Antibody Fv design against the archaeal UPF0235 protein IH630_05350

A threonine in a loop of the archaeal UPF0235 protein IH630_05350 is the most distinctive residue of this site, touched by both chains of the starting antibody Fv. Structures and binding effects here all come from computation, and none has been measured.

Target sequence: MPRARDGYTQPTTGGCLIWIDASPGASKTETTGVNQWRKALQIKIAAQPKEGEANEELVRFISEALSIPRKGIEIVSGHRSSSKVIMVPMTEERVLRIFGE

Starting Fv: VH: EVQLQESGPSLVKPSQTLSLTCSVTGDSVTSTFWSWIRKFPGNKLEYMGYIYYDGTTYYHPSLKSRISITRDTSKNQYYLQLNSVTTEDTATYYCASGTGSVWGAGTTVTVSS VL: DIVLTQSPATLSVTPGDSVSLSCRASQSISIGIHWYQQKSHESPRLLIKYLQFRNSGIPSRFSGSGSGTDFTLSINSVETEDFGMYFCQQQLQQPETFGGGTKLEIK

Computed backbone of the complex, before any changes:
Amino acid sequence: MPRARDGYTQPTTGGCLIWIDASPGASKTETTGVNQWRKALQIKIAAQPKEGEANEELVRFISEALSIPRKGIEIVSGHRSSSKVIMVPMTEERVLRIFGE
Amino acid sequence: EVQLQESGPSLVKPSQTLSLTCSVTGDSVTSTFWSWIRKFPGNKLEYMGYIYYDGTTYYHPSLKSRISITRDTSKNQYYLQLNSVTTEDTATYYCASGTGSVWGAGTTVTVSS
Amino acid sequence: DIVLTQSPATLSVTPGDSVSLSCRASQSISIGIHWYQQKSHESPRLLIKYLQFRNSGIPSRFSGSGSGTDFTLSINSVETEDFGMYFCQQQLQQPETFGGGTKLEIK
């Protein structure tokens, strides 16, 4: 999977790309930090890794955290993988302000 | 199936305003961002700008003083207005969805006296 | 502005050949590159988004690769319907710029 140019984000037309390491099967959905080596935002997912349940919970969490509509969020890569790239309709600056460096 | 169709005049006089309509079917004009792109004679493409799902707009810096992109959610259409046109604005104009996953058929506009 | 330079300007091939089309950026654009095909009298068609991800319905013979400033669209075993113009585009920053295109034509 290609990495971001810097950190775990990259600006793109219409918004921002976010690299995510998702860990399904947690009791609560939450960010757990940034993996500087893998350049990814680490997120535990309160859903099982089956039939899109984890992806739906990830999209719900991102939608709520960024205050953006769910249908504006695209999973660009990693639909069946823990390593994902998503596109969100929000500036990179605001994404970094919310999820941190 | 999402479909886009451009409509408007094929001939516009210099100094006038070019106005085009993109009609969207199969999706809502509020579901993603929607763009205008033009292709000049000689196969040069220019991304003119886009309108976000919330109505916010972003424009090519060279066009910012004379371009306007708007929408009408009740008609499921979005629009291009380009003021003070010159012969250099002669091009085929396309509407397109998001990152360019769906394009309209294109409409050729000639700017000539 | 980020300038995209496509080469060659024209590529003449026989159906069944495998080809590579080059796009070079004036500065790093990471995965911010997309590839389009445009046949005569048709609208552009998105082939590859974000460097390497095929758009829905695009045949697997099309693939994208590269890094930094050097990018390649590969067509494995060209078919007769593949002849036409190919454009790269960057969507890292405004203005979103396109390359000048490569014409893929029958030898």

The threonine is T13. Its loop continues through G14, near a strand surface formed by L17, W19, V76 and M87. Numbering is sequential along each chain. Antibody residues carry VH or VL, and unprefixed residues belong to the target. Each mutant is compared with the parent, the best design so far.

Predicted affinity for the VH S31G mutant stays about the same. The CDR-H1 serine only grazes K71, while glycine makes a backbone-to-backbone hydrogen bond with G72. Elsewhere, the VL Q91 backbone gains a bond to T13 and VL L92 loses contact with Q10. These shifts may offset each other, and the parent is kept.

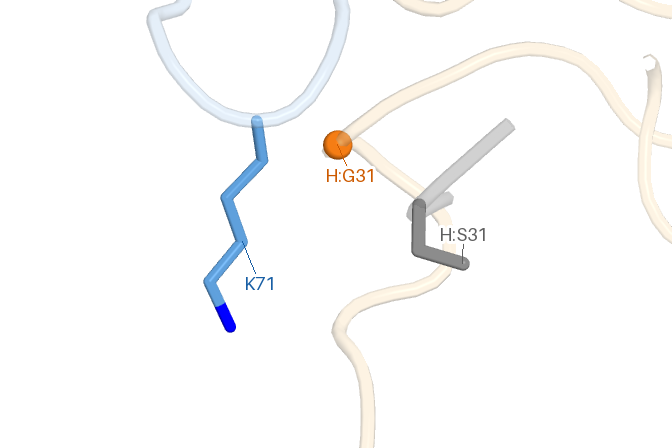
VH S31G beside K71, with the old side chain in gray, the new one in orange and target residues in blue. Only one of the repeated predictions is pictured each time, with dashes for its possible hydrogen bonds; only those that persist from model to model count as bonds in the text.

VL S30D is modelled as probably indistinguishable from the parent. This CDR-L1 serine hydrogen-bonds to Q10 and the R3 backbone and rests against R5. Aspartate only brushes R3 and Q10, forming no salt bridge despite the nearby arginines. VL L51 also loses P2, and VL L92 loses Q10. The contacts do not explain why these losses cost so little, and serine stays.

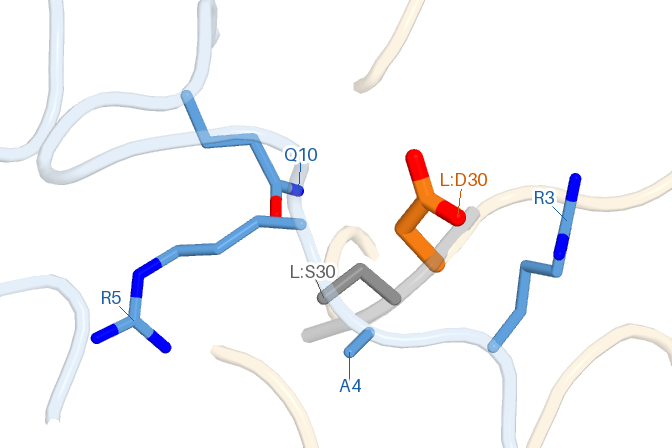
VL S30D with R3, A4, R5 and Q10.

When VL Q91V is introduced, predicted binding improves. The CDR-L3 glutamine holds T12 and T13 through its backbone, and its side chain also lies against T13 and hydrogen-bonds to it. Valine gives up the side-chain contacts but keeps the backbone bonds and adds another to T13. VH Y50 loses its bond to G14, and VL L51 its contact with P2. A compact, beta-branched residue may hold the backbone in a favorable shape with less polar surface to bury. This mutant becomes the parent.

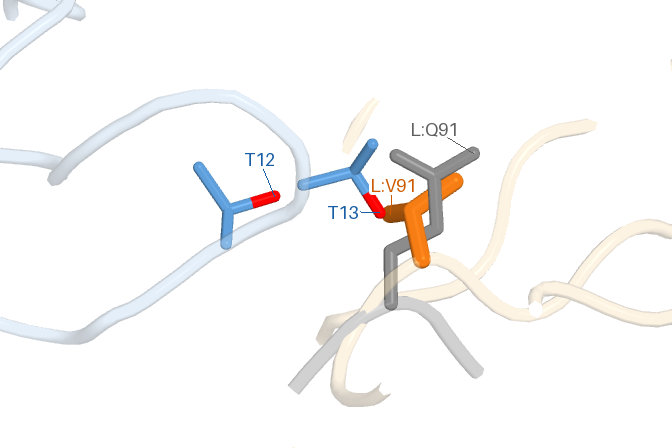
VL Q91V with T12 and T13.

Per the model, VL Y50V probably impairs recognition of the target. In the parent, this CDR-L2 tyrosine spans T12, L17 and V76, but valine reaches only L17. Other residues pick up contacts with M87, V76 and W19, while VH F33 loses M87, VL I31 loses L17 and VL V91 loses its bond to T12. Valine seems too short to cover this largely nonpolar patch, so the tyrosine is retained.

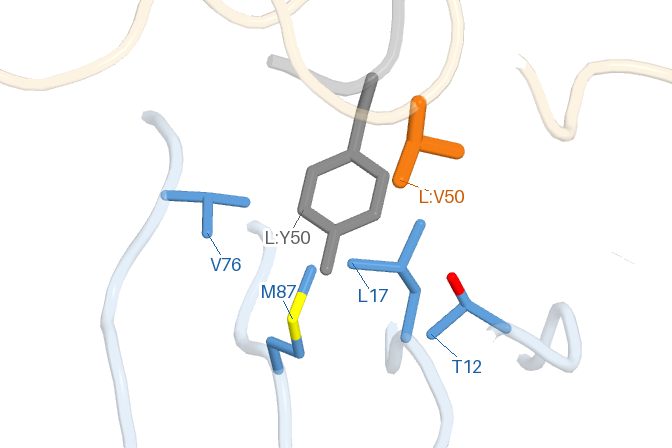
VL Y50V with T12, L17, V76 and M87.

VH F33L is expected to weaken binding. The CDR-H1 phenylalanine lies across T13, G14 and M87, whereas leucine makes no lasting target contact, and the VL V91 bond to T12 disappears. Glycine leaves the target backbone exposed, which may suit a flat ring better than a branched side chain. The parent is unchanged.

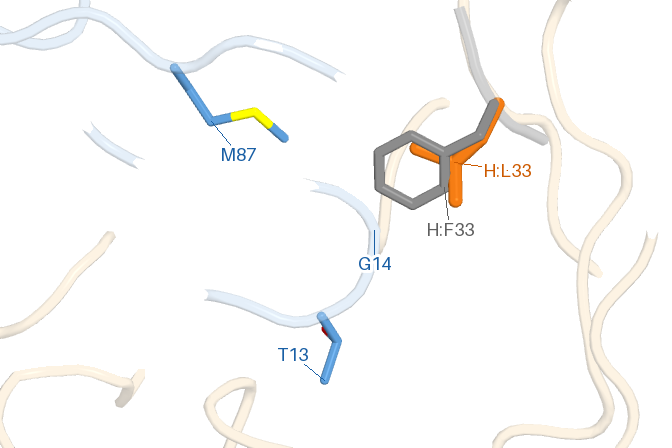
VH F33L with T13, G14 and M87.

Predicted affinity for VH S31Q is essentially level with the parent, whose serine now touches K71 and makes the backbone bond with G72. Glutamine keeps the K71 contact but loses the bond, which suggests that the bond contributes little. The mutation is not carried forward.

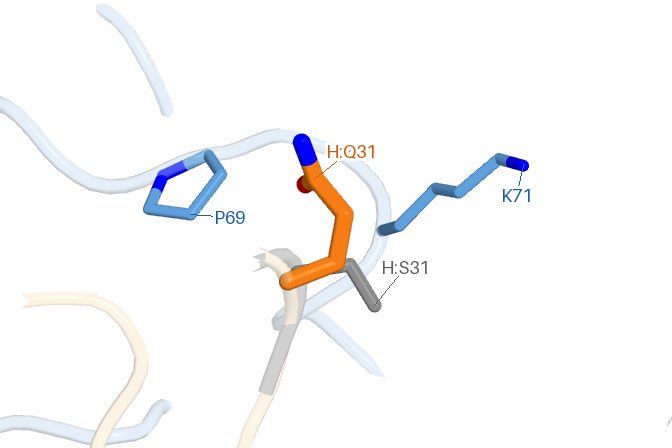
VH S31Q with P69 and K71.

VL Y50R is predicted to bind far more loosely than the parent. The tyrosine covers T12, L17 and V76, but with arginine the complex cannot be modelled reliably, so there are no new contacts to compare. A flexible, charged side chain is plausibly a poor substitute for a ring against leucine and valine. The mutant is dropped.

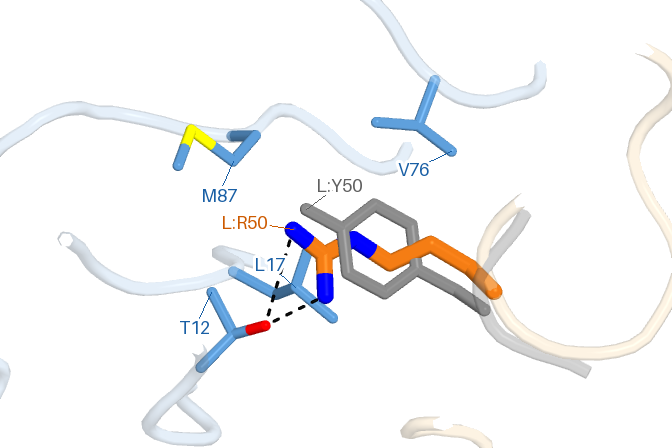
VL Y50R with T12, L17, V76 and M87.

With VH F33N in the parent, computed binding declines. Asparagine just skims G14, in place of the ring's contacts with T13, G14 and M87. VH Y52 also loses its hold on G14 and VL S30 its bond to Q10, although VL K49 adds contact with E74. Since both leucine and asparagine fall short, the ring's size and shape probably matter beyond hydrophobicity alone. Phenylalanine stays.

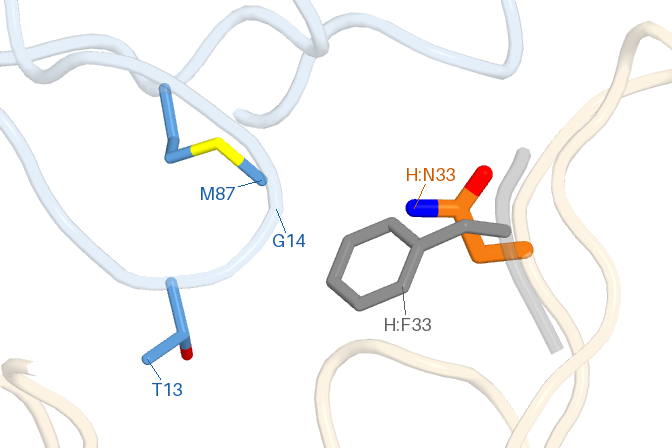
VH F33N with T13, G14 and M87.

The model suggests that VH S31Y leaves recognition of the target intact. Like glutamine, tyrosine keeps the serine's contact with K71 and loses the backbone bond with G72. The ring finds no additional partner, and the mutation is not adopted.

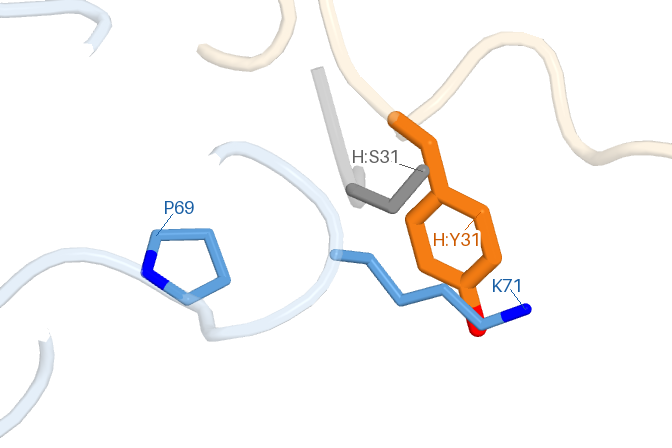
VH S31Y with P69 and K71.

VH S31A probably makes no difference to modelled binding. Alanine preserves both the K71 contact and the G72 bond, so the serine hydroxyl appears dispensable. With glycine, alanine, glutamine and tyrosine all tolerated, this looks like a roomy position at the rim of the site. The parent keeps its serine.

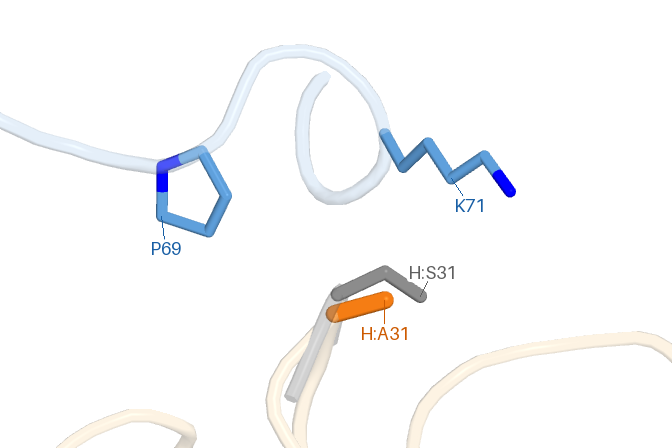
VH S31A with P69 and K71.

Predicted affinity for the VL G32Y mutant drops sharply. The CDR-L1 glycine makes only glancing contact with Q10, and the tyrosine mutant yields no dependable model of the complex. The likely reason is lack of room for a ring, so a residue that hardly contacts the target may still matter by being small. Glycine is retained.

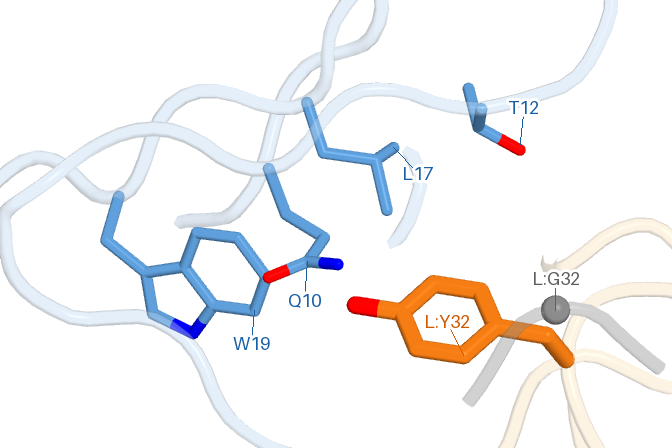
VL G32Y with Q10, T12, L17 and W19.

VL V91Y comes out as much weaker than the parent in the prediction. Tyrosine keeps all of valine's backbone bonds to T12 and T13 and even adds side-chain contact with T13, so the contacts do not account for the loss. Crowding is one possibility, consistent with valine also doing better than the longer glutamine. Valine remains.

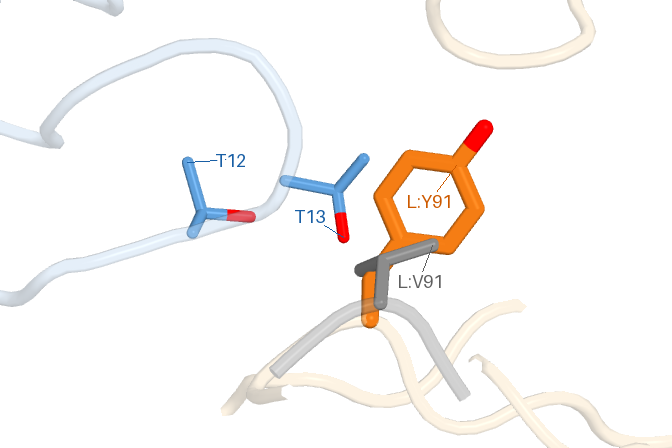
VL V91Y with T12 and T13.

When VH D27W is introduced, predicted binding holds steady. The CDR-H1 aspartate is barely within reach of K71, while tryptophan leans against it. Extra contact with a flexible lysine at the rim is apparently worth little, and the parent stands.

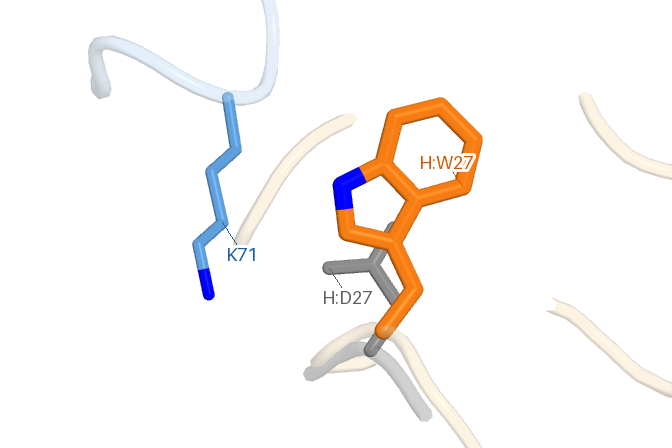
VH D27W with K71.

Per the model, VH Y52Q probably enhances recognition of the target. The CDR-H2 tyrosine sits against G14 and hydrogen-bonds to its backbone, and glutamine keeps only the bond. A flexible amide may meet that backbone with better geometry, but the contacts alone do not explain the gain. This mutant becomes the parent, carrying VL Q91V with it.

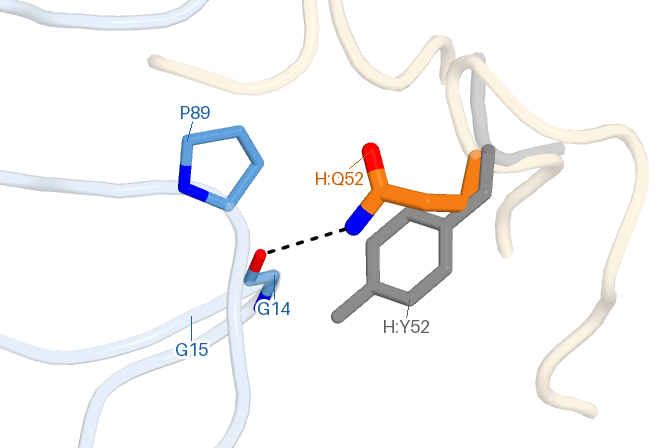
VH Y52Q with G14, G15 and P89.

VH Y58V is expected to have little effect on binding. Neither tyrosine nor valine at this CDR-H2 position makes a persistent target contact. A salt bridge appears elsewhere, between VH D27 and K71, without a clear benefit. The mutation is not kept.

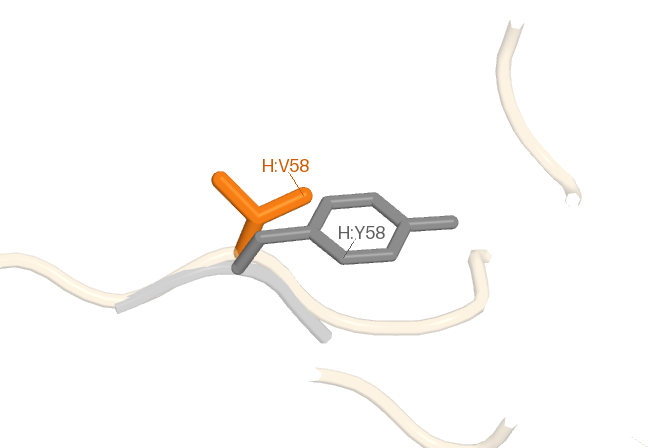
VH Y58V, with no target residue close enough to be drawn.

Predicted affinity for VL Y50S goes down. Serine scarcely reaches L17, where the tyrosine covers T12, L17 and V76. VL K49 gains contact with V76, but VL I31 loses P2 and L17, and VL Q52 loses P2. As with valine, removing the ring seems to uncover the patch and unsettle neighboring contacts. Tyrosine stays.

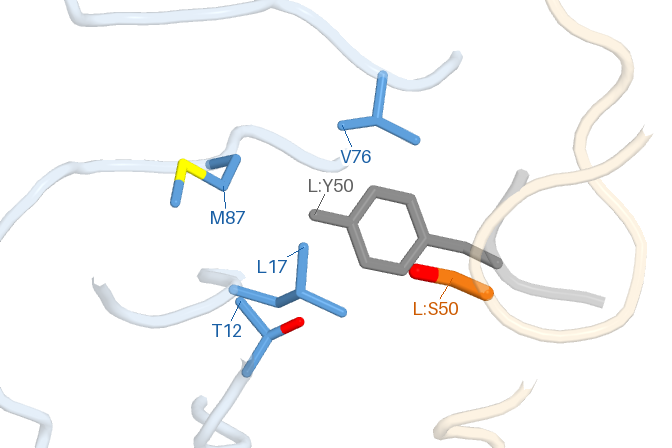
VL Y50S with T12, L17, V76 and M87.

The best design overall combines VL Q91V and VH Y52Q. It is predicted to bind far better than the starting Fv, and its interface is modelled with confidence.

Final Fv: VH: EVQLQESGPSLVKPSQTLSLTCSVTGDSVTSTFWSWIRKFPGNKLEYMGYIQYDGTTYYHPSLKSRISITRDTSKNQYYLQLNSVTTEDTATYYCASGTGSVWGAGTTVTVSS VL: DIVLTQSPATLSVTPGDSVSLSCRASQSISIGIHWYQQKSHESPRLLIKYLQFRNSGIPSRFSGSGSGTDFTLSINSVETEDFGMYFCQQVLQQPETFGGGTKLEIK

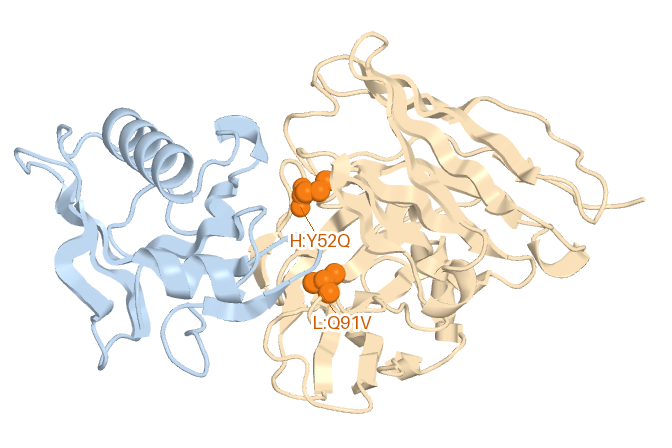
The final complex, with the target in pale blue, the Fv in pale orange and the side chains of VL Q91V and VH Y52Q as orange spheres.

The predictions favor a binder that hydrogen-bonds to the T12–G14 stretch and lays aromatic rings beside it. VL position 91 does best with compact valine, its backbone bonded to T12 and T13, and VH position 52 with glutamine bonded to the G14 backbone. The favored rings are VH F33 over T13, G14 and M87, and VL Y50 over T12, L17 and V76. Other contacts persist but are untested by mutation, including VL E96 with T13, VL I31 with L17 and W19, VH Y53 with P69 and P89, and the salt bridge from VL K49 to E74.

VH positions 27, 31 and 58 and VL position 30 accept the mutations tried, with no clear predicted gain. The predictions argue against smaller replacements for either ring, and most strongly against arginine at VL position 50 and a bulky tyrosine at VL position 32 or 91.